# Side-chain changes in a minibinder against an *Oleomonas cavernae* thermonuclease family protein

The target is a thermonuclease family protein from *Oleomonas cavernae*, and the sequence used may represent one domain of it. The site consists mostly of loops, with contributions from strands and a helix near the C-terminus, and mixes arginines with acidic and aromatic side chains.

Target sequence: MLAVFEPGPPTPPGAVVGRASVVDGDTIEIHGERIRMFGIDAPESGQLCQDAKGSDYRCSQQAANHLDGLIGWSTVSCEGSERDRYGRLIATCTARGQDLSEKMVRDGWAMAFTRYSSRYVGAEAAAKAAGNGIWTGSFTPPWEWREAHR

Starting design, a helical minibinder of 63 residues: EMTLREFLAETYPEMRAEFERLYAAGDDEGMERLFRRWSADPMVEAFLGDELDELEEEWEARR

The two are predicted to dock like this:
């Protein structure tokens, strides 16, 4: 017998807007509120990637630094209607008119999380073709890495 | 393309059905792989983690 999942009520409409601090390559914080950026998955903090020569590097740190650079001094606006069990808003975030998730994927510092959304598949294909970021070498997808290190 | 709510509503029955199948078979290795795989999905962990924990507790109580 299949049970129907009934999620809780959605978050009221409205954007979370402000100065953002970067927690990691797919998570930011605005006014003490944690925000998980929609549709992408960035390298985990303990995860290593390999550069073009096969040498290890801390790709999670590079991803976080890249996101910080994309934001710069800009105000970030995040829109979403769902909060997870940790209270994080799941949101599409923009800075300077740019979708930060799209830019992270296109620049090769996050993967499109296609199980949930196909929105960033094109950006990922472009990053791979250009050899951007993690695509310059080799890596384990973040969800596979988590599965192996549970 | 599904909304997050639609994704979760379809995902929980799949997770439960897989659990029930492995539970009936007594498949310890399969069950361990189930929990590793589902907990590694960031949306499943974030939104269905309590449900996953309950299933794991149910399995542990049987052994």
């Amino acid at each position: 017998m299949l049970a129907v999942f009934e999620p809780g009520p959605p978050t009221p409409p409205g954007a979370v807007v402000g100065r953002a601090s970067v927690v990691d390559g797919d998570t930011i914080e605005i006014h003490g509120e944690r925000i998980r950026m929609f549709g992408i998955d960035a390298p985990e903090s303990g995860q290593l990637c390999q550069d073009a020569k096969g040498s290890d590097y801390r790709c999670s740190q590079q991803a976080a630094n890249h996101l910080d650079g994309l934001i710069g001094w800009s105000t970030v606006s995040c829109e979403g209607s769902e909060r997870d069990r940790y209270g994080r808003l799941i949101a599409t975030c923009t800075a300077r008119g740019q979708d930060l998730s799209e830019k992270m994927v296109r620049d090769g510092w996050a993967m499109a999380f296609t199980r949930y959304s196909s929105r960033y598949v094109g950006a990922e294909a472009a990053a791979k073709a250009a050899g951007n970021g993690i695509w310059t070498g080799s890596f384990t997808p973040p969800w596979e890495w988590r599965e192996a290190h549970r | 393309e599904m909304t997050l709510r639609e994704f979760l509503a379809e995902t929980y029955p799949e997770m439960r059905a897989e659990f029930e199948r492995l539970y009936a078979a007594g498949d310890d290795e399969g069950m361990e792989r189930l929990f590793r795989r589902w907990s590694a999905d960031p949306m499943v962990e974030a939104f269905l983690g309590d449900e996953l924990d309950e299933l794991e507790e149910e399995w542990e109580a049987r052994r």

Every structure and binding outcome described here is computed, and none comes from an experiment. In each round a script applies several swaps to the template, meaning the best design so far. All swaps are in the binder, and because they arrive together, explanations involving any one of them are inferences.

## Round 1

With p.Arg36Gln/p.Ser39Glu/p.Phe47Thr, predicted binding is much weaker than for the starting design, which remains the template. There, binder Phe47 in helix 3 rests against target Glu82, Arg83, Asp84 and Ile90. In helix 2, binder Arg36 lies against target Glu147 and Arg150, and binder Ser39 hydrogen-bonds to the latter. The variant cannot be placed reliably, perhaps because both patches are disturbed at once.

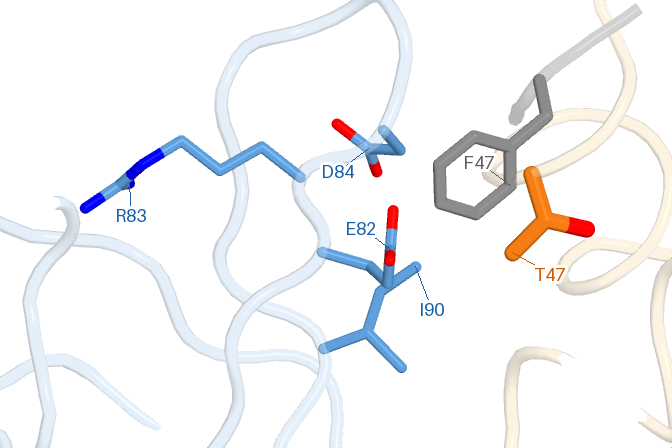
The p.Phe47Thr swap, with the old side chain in gray, the new one in orange, and target Glu82, Arg83, Asp84 and Ile90 in blue. Each close-up shows one of several predicted models, with close polar atoms joined by dashes; the text goes by what most predictions agree on, which may be fewer bonds.

## Round 2

The p.Ala9Arg/p.Pro42Val/p.Phe47Glu variant ranks far lower and is discarded. In the template, Ala9 has no steady partner, while Pro42 sits against target Phe113 and Arg146. No dependable complex emerges after the swaps. Glutamate in place of binder Phe47 would remove the ring and bring negative charge toward target Glu82 and Asp84, though losing the proline may also matter.

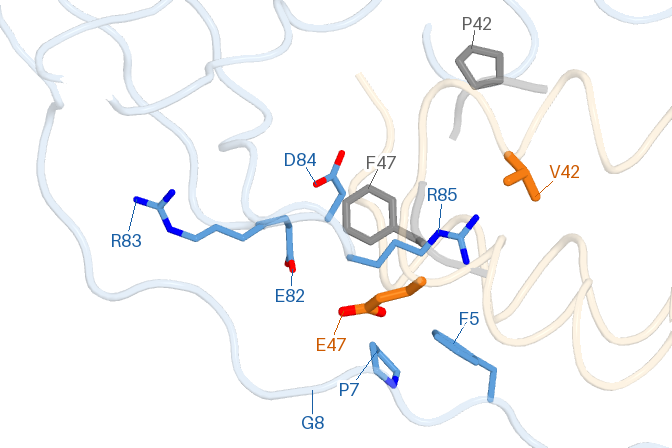
The p.Phe47Glu/p.Pro42Val swaps overlaid on the template's pose, with target Phe5, Pro7 and Glu82 to Arg85.

## Round 3

Introducing p.Leu8Phe/p.Ala40Tyr/p.Phe47Arg gives a far poorer predicted binder, so the template stands. Binder Leu8 has no consistent contact, but Ala40 fits against target Arg146 and Glu147, where tyrosine may be too bulky. Arginine also replaces the flat, nonpolar face of binder Phe47 with a flexible, charged chain. The variant's placement is too uncertain to distinguish these explanations.

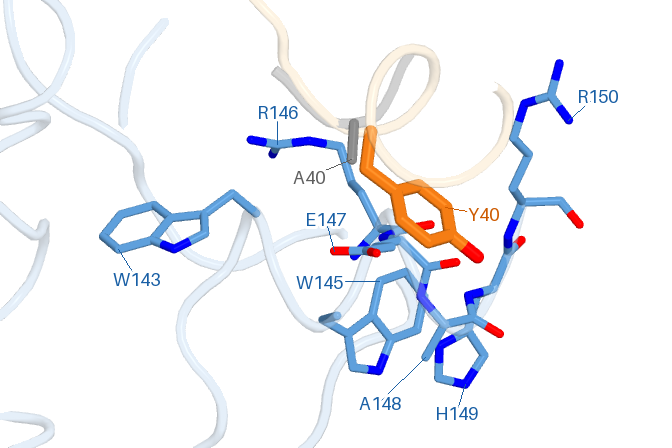
The p.Ala40Tyr swap overlaid on the template's pose, with target Trp143 and Trp145 to Arg150.

## Round 4

The p.Thr11Ser/p.Glu32Asp/p.Ala40Gly combination is predicted to boost binding and becomes the template. Binder Thr11 only grazes target Arg115, whereas Ser11 hydrogen-bonds to it. Binder Gly40 keeps the backbone hydrogen bond to target Arg146 while shedding alanine's packing, which suggests that the backbone matters more here. Binder position 32 has no steady contact in either design. Elsewhere, the start of helix 1 gains hydrogen bonds to target Glu82 and Arg83 and loses its bond to Ser117.

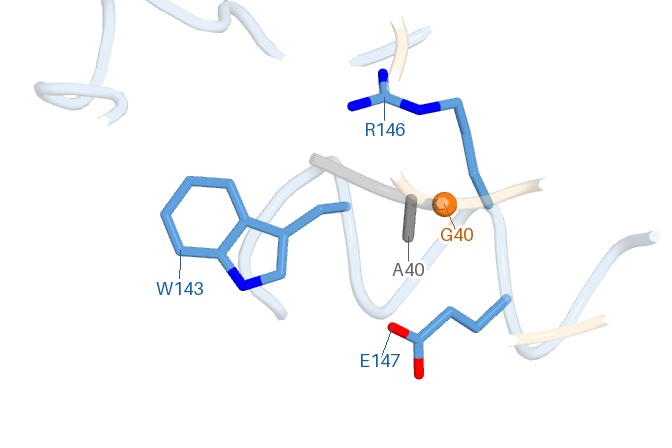
The p.Ala40Gly swap beside target Trp143, Arg146 and Glu147.

## Round 5

After p.Leu4Lys/p.Phe7Tyr/p.Phe47Ile, the design is predicted to bind far worse and is dropped. Template residues Leu4 and Phe7 both lean on target Tyr116, and the swaps add a charge and a hydroxyl to that packing. Isoleucine keeps binder position 47 nonpolar, but its branched shape may substitute poorly for a ring. The variant has no credible binding arrangement.

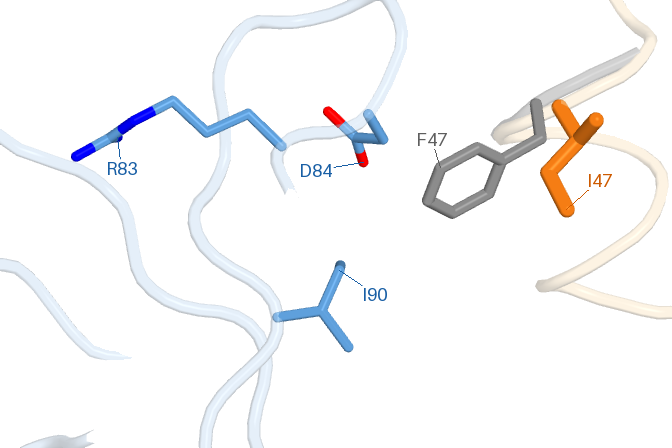
The p.Phe47Ile swap overlaid on the template's pose, with target Arg83, Asp84 and Ile90.

## Round 6

The p.Pro13Asp/p.Met31Leu/p.Glu58Leu variant ranks higher and is carried forward. None of these positions steadily touches the target before or after. Binder Leu4 regains packing against target Glu82, while the backbone hydrogen bonds from binder Leu4 and Arg5 to that residue disappear. The contacts do not explain the gain.

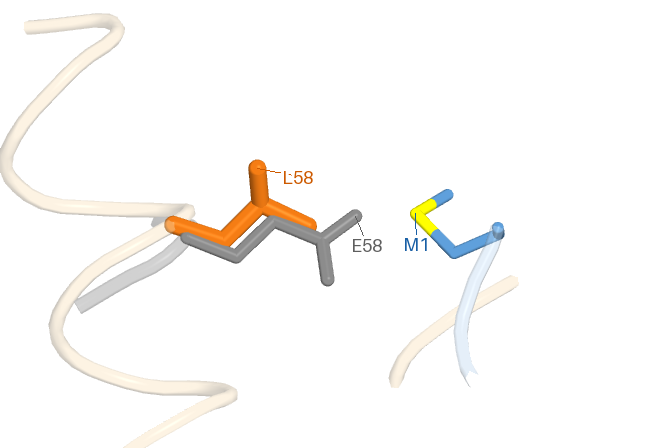
The p.Glu58Leu swap with target Met1, the earlier binder overlaid on the new pose.

## Round 7

With p.Ser11Asp/p.Tyr12Trp/p.Phe35Tyr, predicted binding is far weaker, and the template is retained. Binder Tyr12 hydrogen-bonds to the backbone of target Ala3 and lies against Val4 and Phe5, but the larger tryptophan keeps none of this. Binder Tyr35 loses a faint contact with target Arg150. Binder Asp11 turns the hydrogen bond to target Arg115 into a salt bridge, yet binder Phe7 stops packing on that arginine. The new ion pair apparently cannot offset these losses.

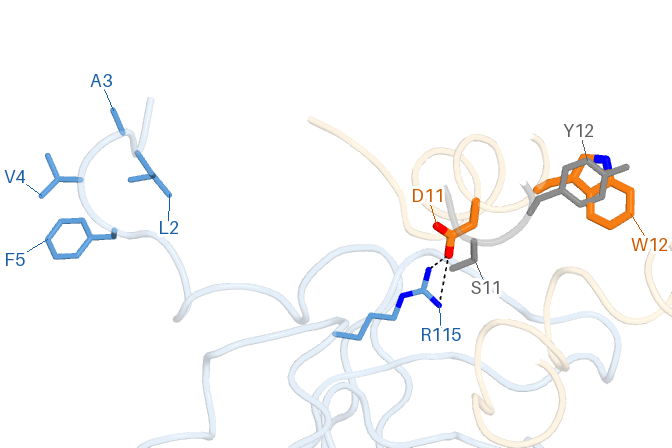
The p.Tyr12Trp/p.Ser11Asp swaps with target Leu2 to Phe5 and Arg115.

## Round 8

The p.Ser11Trp/p.Tyr12Val/p.Phe47Arg combination is predicted to diminish binding greatly and is set aside. It removes the hydroxyls that bond to target Arg115 and Ala3, along with the ring against target Ile90. As in every earlier round that replaces binder Phe47, no reliable complex results.

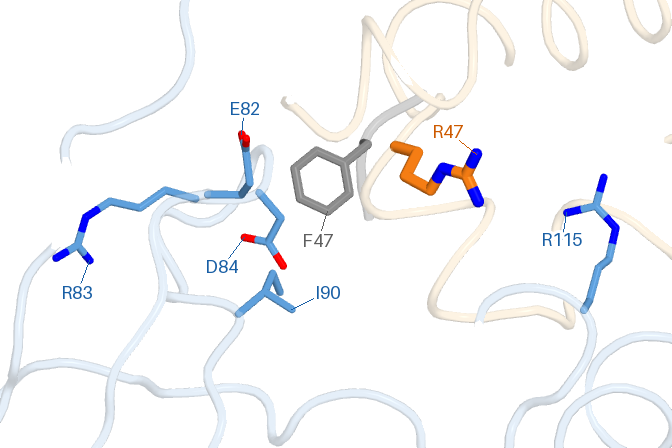
The p.Phe47Arg swap overlaid on the template's pose, with target Glu82 to Asp84, Ile90 and Arg115.

## Round 9

Introducing p.Tyr12Gln/p.Arg16Glu/p.Leu55Val yields a much poorer predicted binder, which is not kept. Binder Gln12 touches target Phe5 and bonds to its backbone, but lacks tyrosine's contacts with target Ala3 and Val4. Binder positions 16 and 55 still meet target Leu2. Reduced coverage of the target's nonpolar N-terminal segment is a plausible cause, despite new contacts elsewhere.

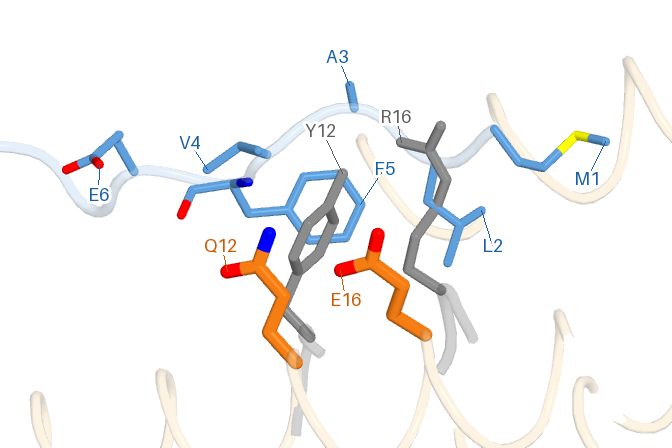
The p.Tyr12Gln/p.Arg16Glu swaps with target Met1 to Glu6.

## Round 10

The p.Leu48Trp/p.Gly49Ala/p.Leu58Met variant ranks lower, leaving the template in place. Binder Leu48 touches target Phe5, whereas tryptophan finds no steady partner, possibly because it cannot fit the same space. Binder Ala49 packs against target Arg85, which glycine hardly reaches, and binder position 58 stays out of contact.

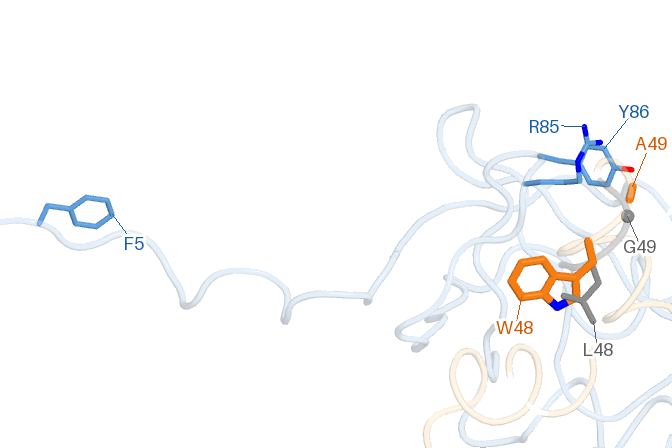
The p.Gly49Ala/p.Leu48Trp swaps with target Phe5, Arg85 and Tyr86.

## Round 11

After p.Asp32Ser/p.Arg36Glu/p.Gly49Leu, predicted binding is much weaker, and the swaps are discarded. In the template, Asp32 has no regular partner, Arg36 lies along target Arg150, and Gly49 skims target Arg85. The variant's position is unresolved. Leucine may crowd the target's Arg85 loop, or the shorter glutamate may lose the packing that arginine supplies.

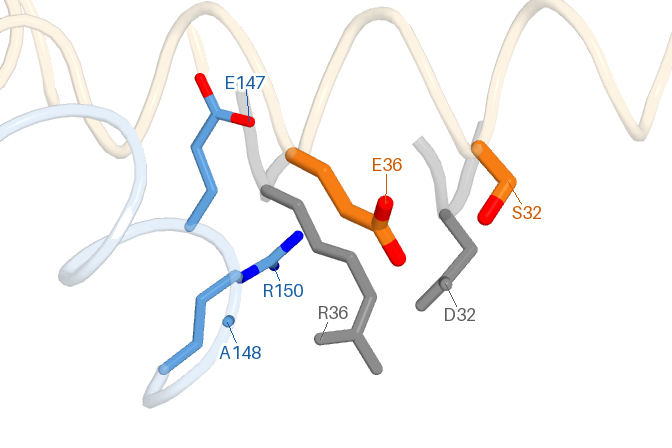
The p.Arg36Glu/p.Asp32Ser swaps with target Glu147, Ala148 and Arg150.

## Round 12

The design carrying p.Phe7Arg/p.Phe35Trp/p.Arg37Gln is predicted to bind far worse and is dropped. Binder Phe7 covers target Arg115 and Tyr116, while arginine only brushes Tyr116, perhaps repelled by the neighboring positive charge. The binder shifts, and its Ser11 loses the hydrogen bond to target Arg115. Binder Trp35 gains packing on target Arg150 and binder Gln37 a backbone hydrogen bond to target Arg115, without rescuing the design.

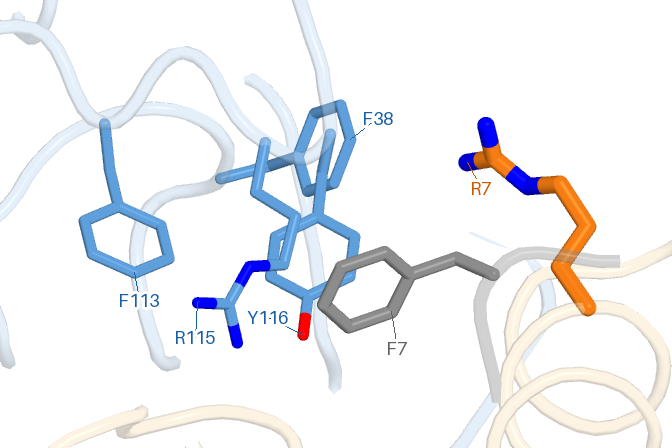
The p.Phe7Arg swap with target Phe38, Phe113, Arg115 and Tyr116.

## Round 13

The p.Arg16Leu/p.Phe35Tyr/p.Arg37Lys combination is predicted to diminish binding, so the template stays. Binder Leu16 loses the longer arginine's contact with target Leu2. Binder Tyr35 settles against target Arg150, but the salt bridge from binder Glu56 to that residue disappears, suggesting competition for it. Binder position 37 remains at the fringe of target Glu147.

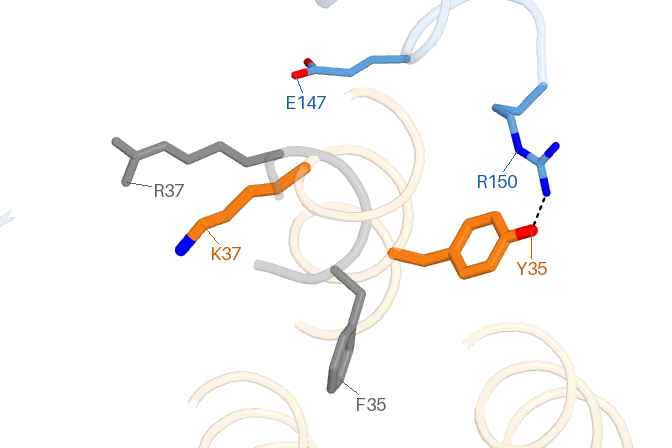
The p.Phe35Tyr/p.Arg37Lys swaps beside target Glu147 and Arg150.

## Round 14

With p.Glu14Gln/p.Ala46Gly/p.Glu51Lys, the design is a poorer predicted binder and is set aside. Binder Gly46 preserves the backbone hydrogen bond to target Arg85 but lacks the methyl that meets target Asp84, and glycine may also loosen helix 3. Binder Lys51 gives up glutamate's packing on target Phe5, while position 14 keeps only a glancing contact with target Arg115.

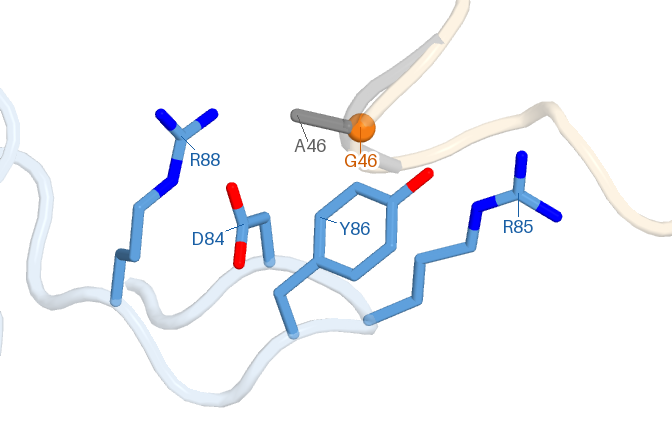
The p.Ala46Gly swap with target Asp84, Arg85, Tyr86 and Arg88.

## Round 15

The p.Glu14Asp/p.Arg37Met/p.Gly49Ala variant ranks far lower and is not kept. The original residues only graze target Arg115, Glu147 and Arg85, respectively, yet the variant cannot be placed with confidence. These marginal contacts do not account for so large a loss.

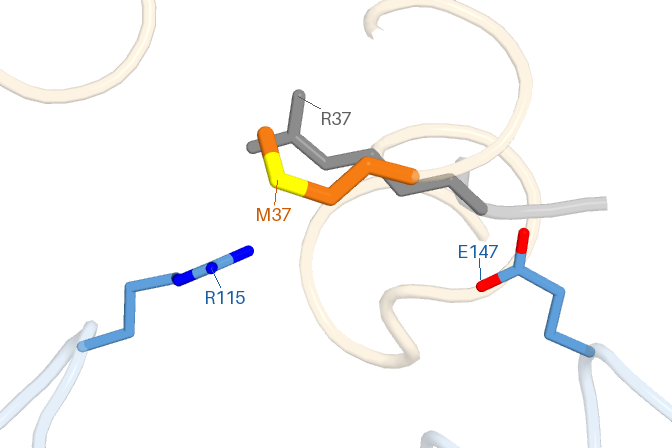
The p.Arg37Met swap with target Arg115 and Glu147.

## Round 16

After p.Glu51Pro/p.Asp53Glu/p.Glu57Arg, predicted binding is stronger, and this design becomes the template. Binder Asp53 scarcely reaches target Arg85, whereas glutamate, one methylene longer, forms a salt bridge alongside those from binder Glu45 and Asp50. That reach may underlie the gain, although it is not tested alone. Binder Pro51 trades packing on target Phe5 for light contact with Ala3 to Phe5, and binder position 57 remains without a steady partner.

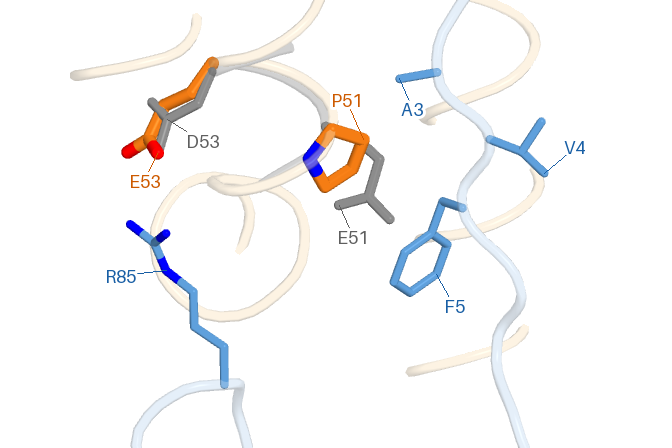
The p.Glu51Pro/p.Asp53Glu swaps with target Ala3, Val4, Phe5 and Arg85.

## Round 17

Introducing p.Phe7Glu/p.Ser39Gln/p.Pro42Lys is predicted to diminish binding sharply, and the template stands. Binder Lys42 keeps proline's packing partners and forms salt bridges with target Asp26 and Asp41, but its charge also approaches target Arg36 and Arg146. Repulsion there may outweigh the attraction. Binder Glu7 retains contact with target Tyr116 but loses Arg115, while binder position 39 still touches target Arg150.

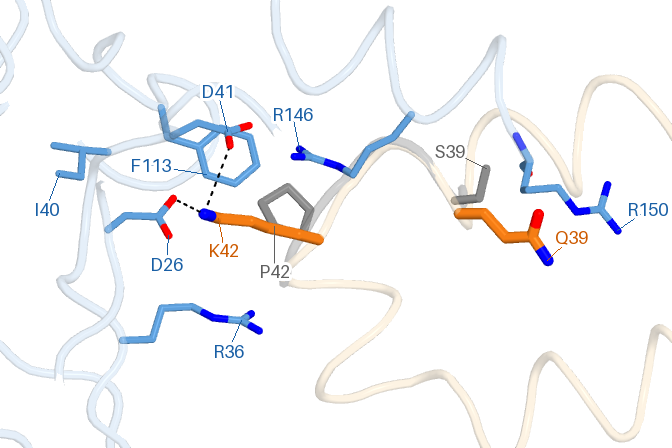
The p.Pro42Lys/p.Ser39Gln swaps with target Asp26, Arg36, Asp41, Phe113, Arg146 and Arg150.

## Round 18

The design carrying p.Leu4Phe/p.Arg37Lys/p.Gly40Ser is predicted to bind much worse and is discarded. Binder Phe4 meets target Phe38, Glu82 and Tyr116, as leucine does, and binder Lys37 stays peripheral. Binder Ser40 adds packing against target Arg146 and Glu147. The extra bulk may displace neighbors: binder Arg5 and Leu8 exchange some partners, and binder Asp41 loses contact with target Phe113.

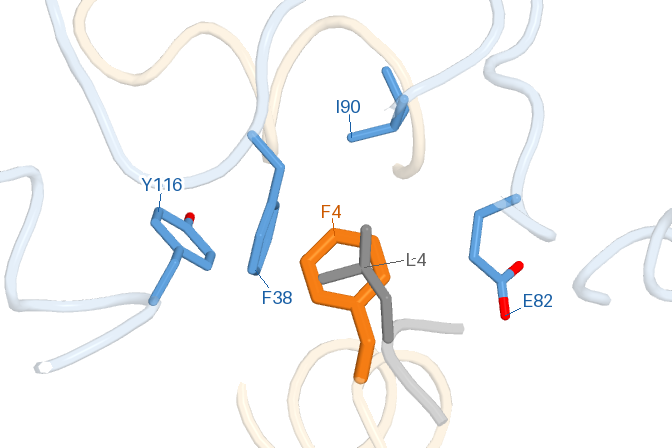
The p.Leu4Phe swap with target Phe38, Glu82, Ile90 and Tyr116.

## Round 19

The p.Phe7Met/p.Arg37Gln/p.Glu53Asp variant ranks lower and is dropped. Binder Met7 offers nonpolar contact to target Tyr116 but, unlike the ring, does not also cover Arg115. Shortening binder Glu53 removes its salt bridge with target Arg85, consistent with a need for reach. Binder position 37 still only skims target Glu147.

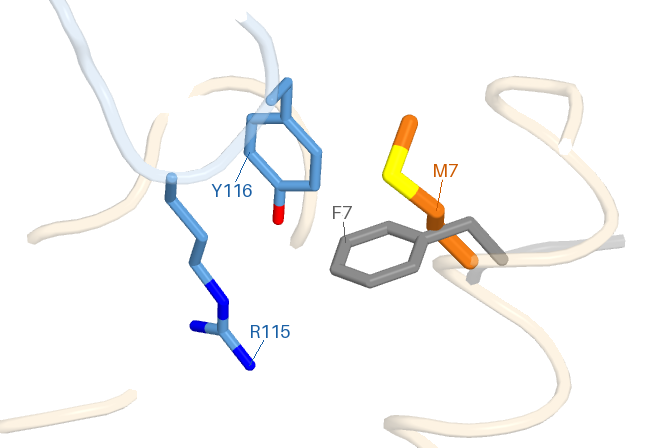
The p.Phe7Met swap beside target Arg115 and Tyr116.

## The best design and what the target favors

The best design is the round 16 template, which combines the swaps of rounds 4, 6 and 16. It ranks far higher than the starting design, and its interface is predicted with confidence.

Final sequence: EMTLREFLAESYDEMRAEFERLYAAGDDEGLDRLFRRWSGDPMVEAFLGDPLEELERLWEARR

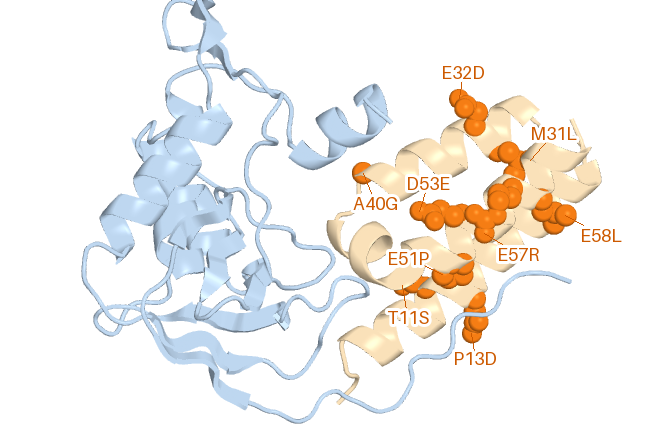
The final complex, with the target in pale blue, the binder in pale orange, and side chains that differ from the start as orange spheres.

The predictions favor aromatic anchors on the binder: Phe47 against target Glu82 to Asp84 and Ile90, Phe7 across target Arg115 and Tyr116, and Tyr12 on target Ala3 to Phe5. Every variant replacing one of these ranks lower, although each carries other swaps too. Medium-sized nonpolar side chains appear to suit the supporting positions, with binder Leu4 against target Phe38 and Tyr116, Pro42 against target Phe113, and Leu48 against target Phe5.

Among polar contacts, the predictions favor binder Glu45, Asp50 and Glu53 around target Arg85, binder Ser11 and Asp41 at target Arg115, binder Glu56 at target Arg150, and binder Arg5 at target Glu82. Where the binder's backbone bonds to the target, small residues fare best, namely glycine at position 40 and alanine at 46.

The predictions disfavor designs that add bulk at binder positions 4, 40, 48 or 49, place charge at 7, 42 or 47, or gain a salt bridge while giving up aromatic packing.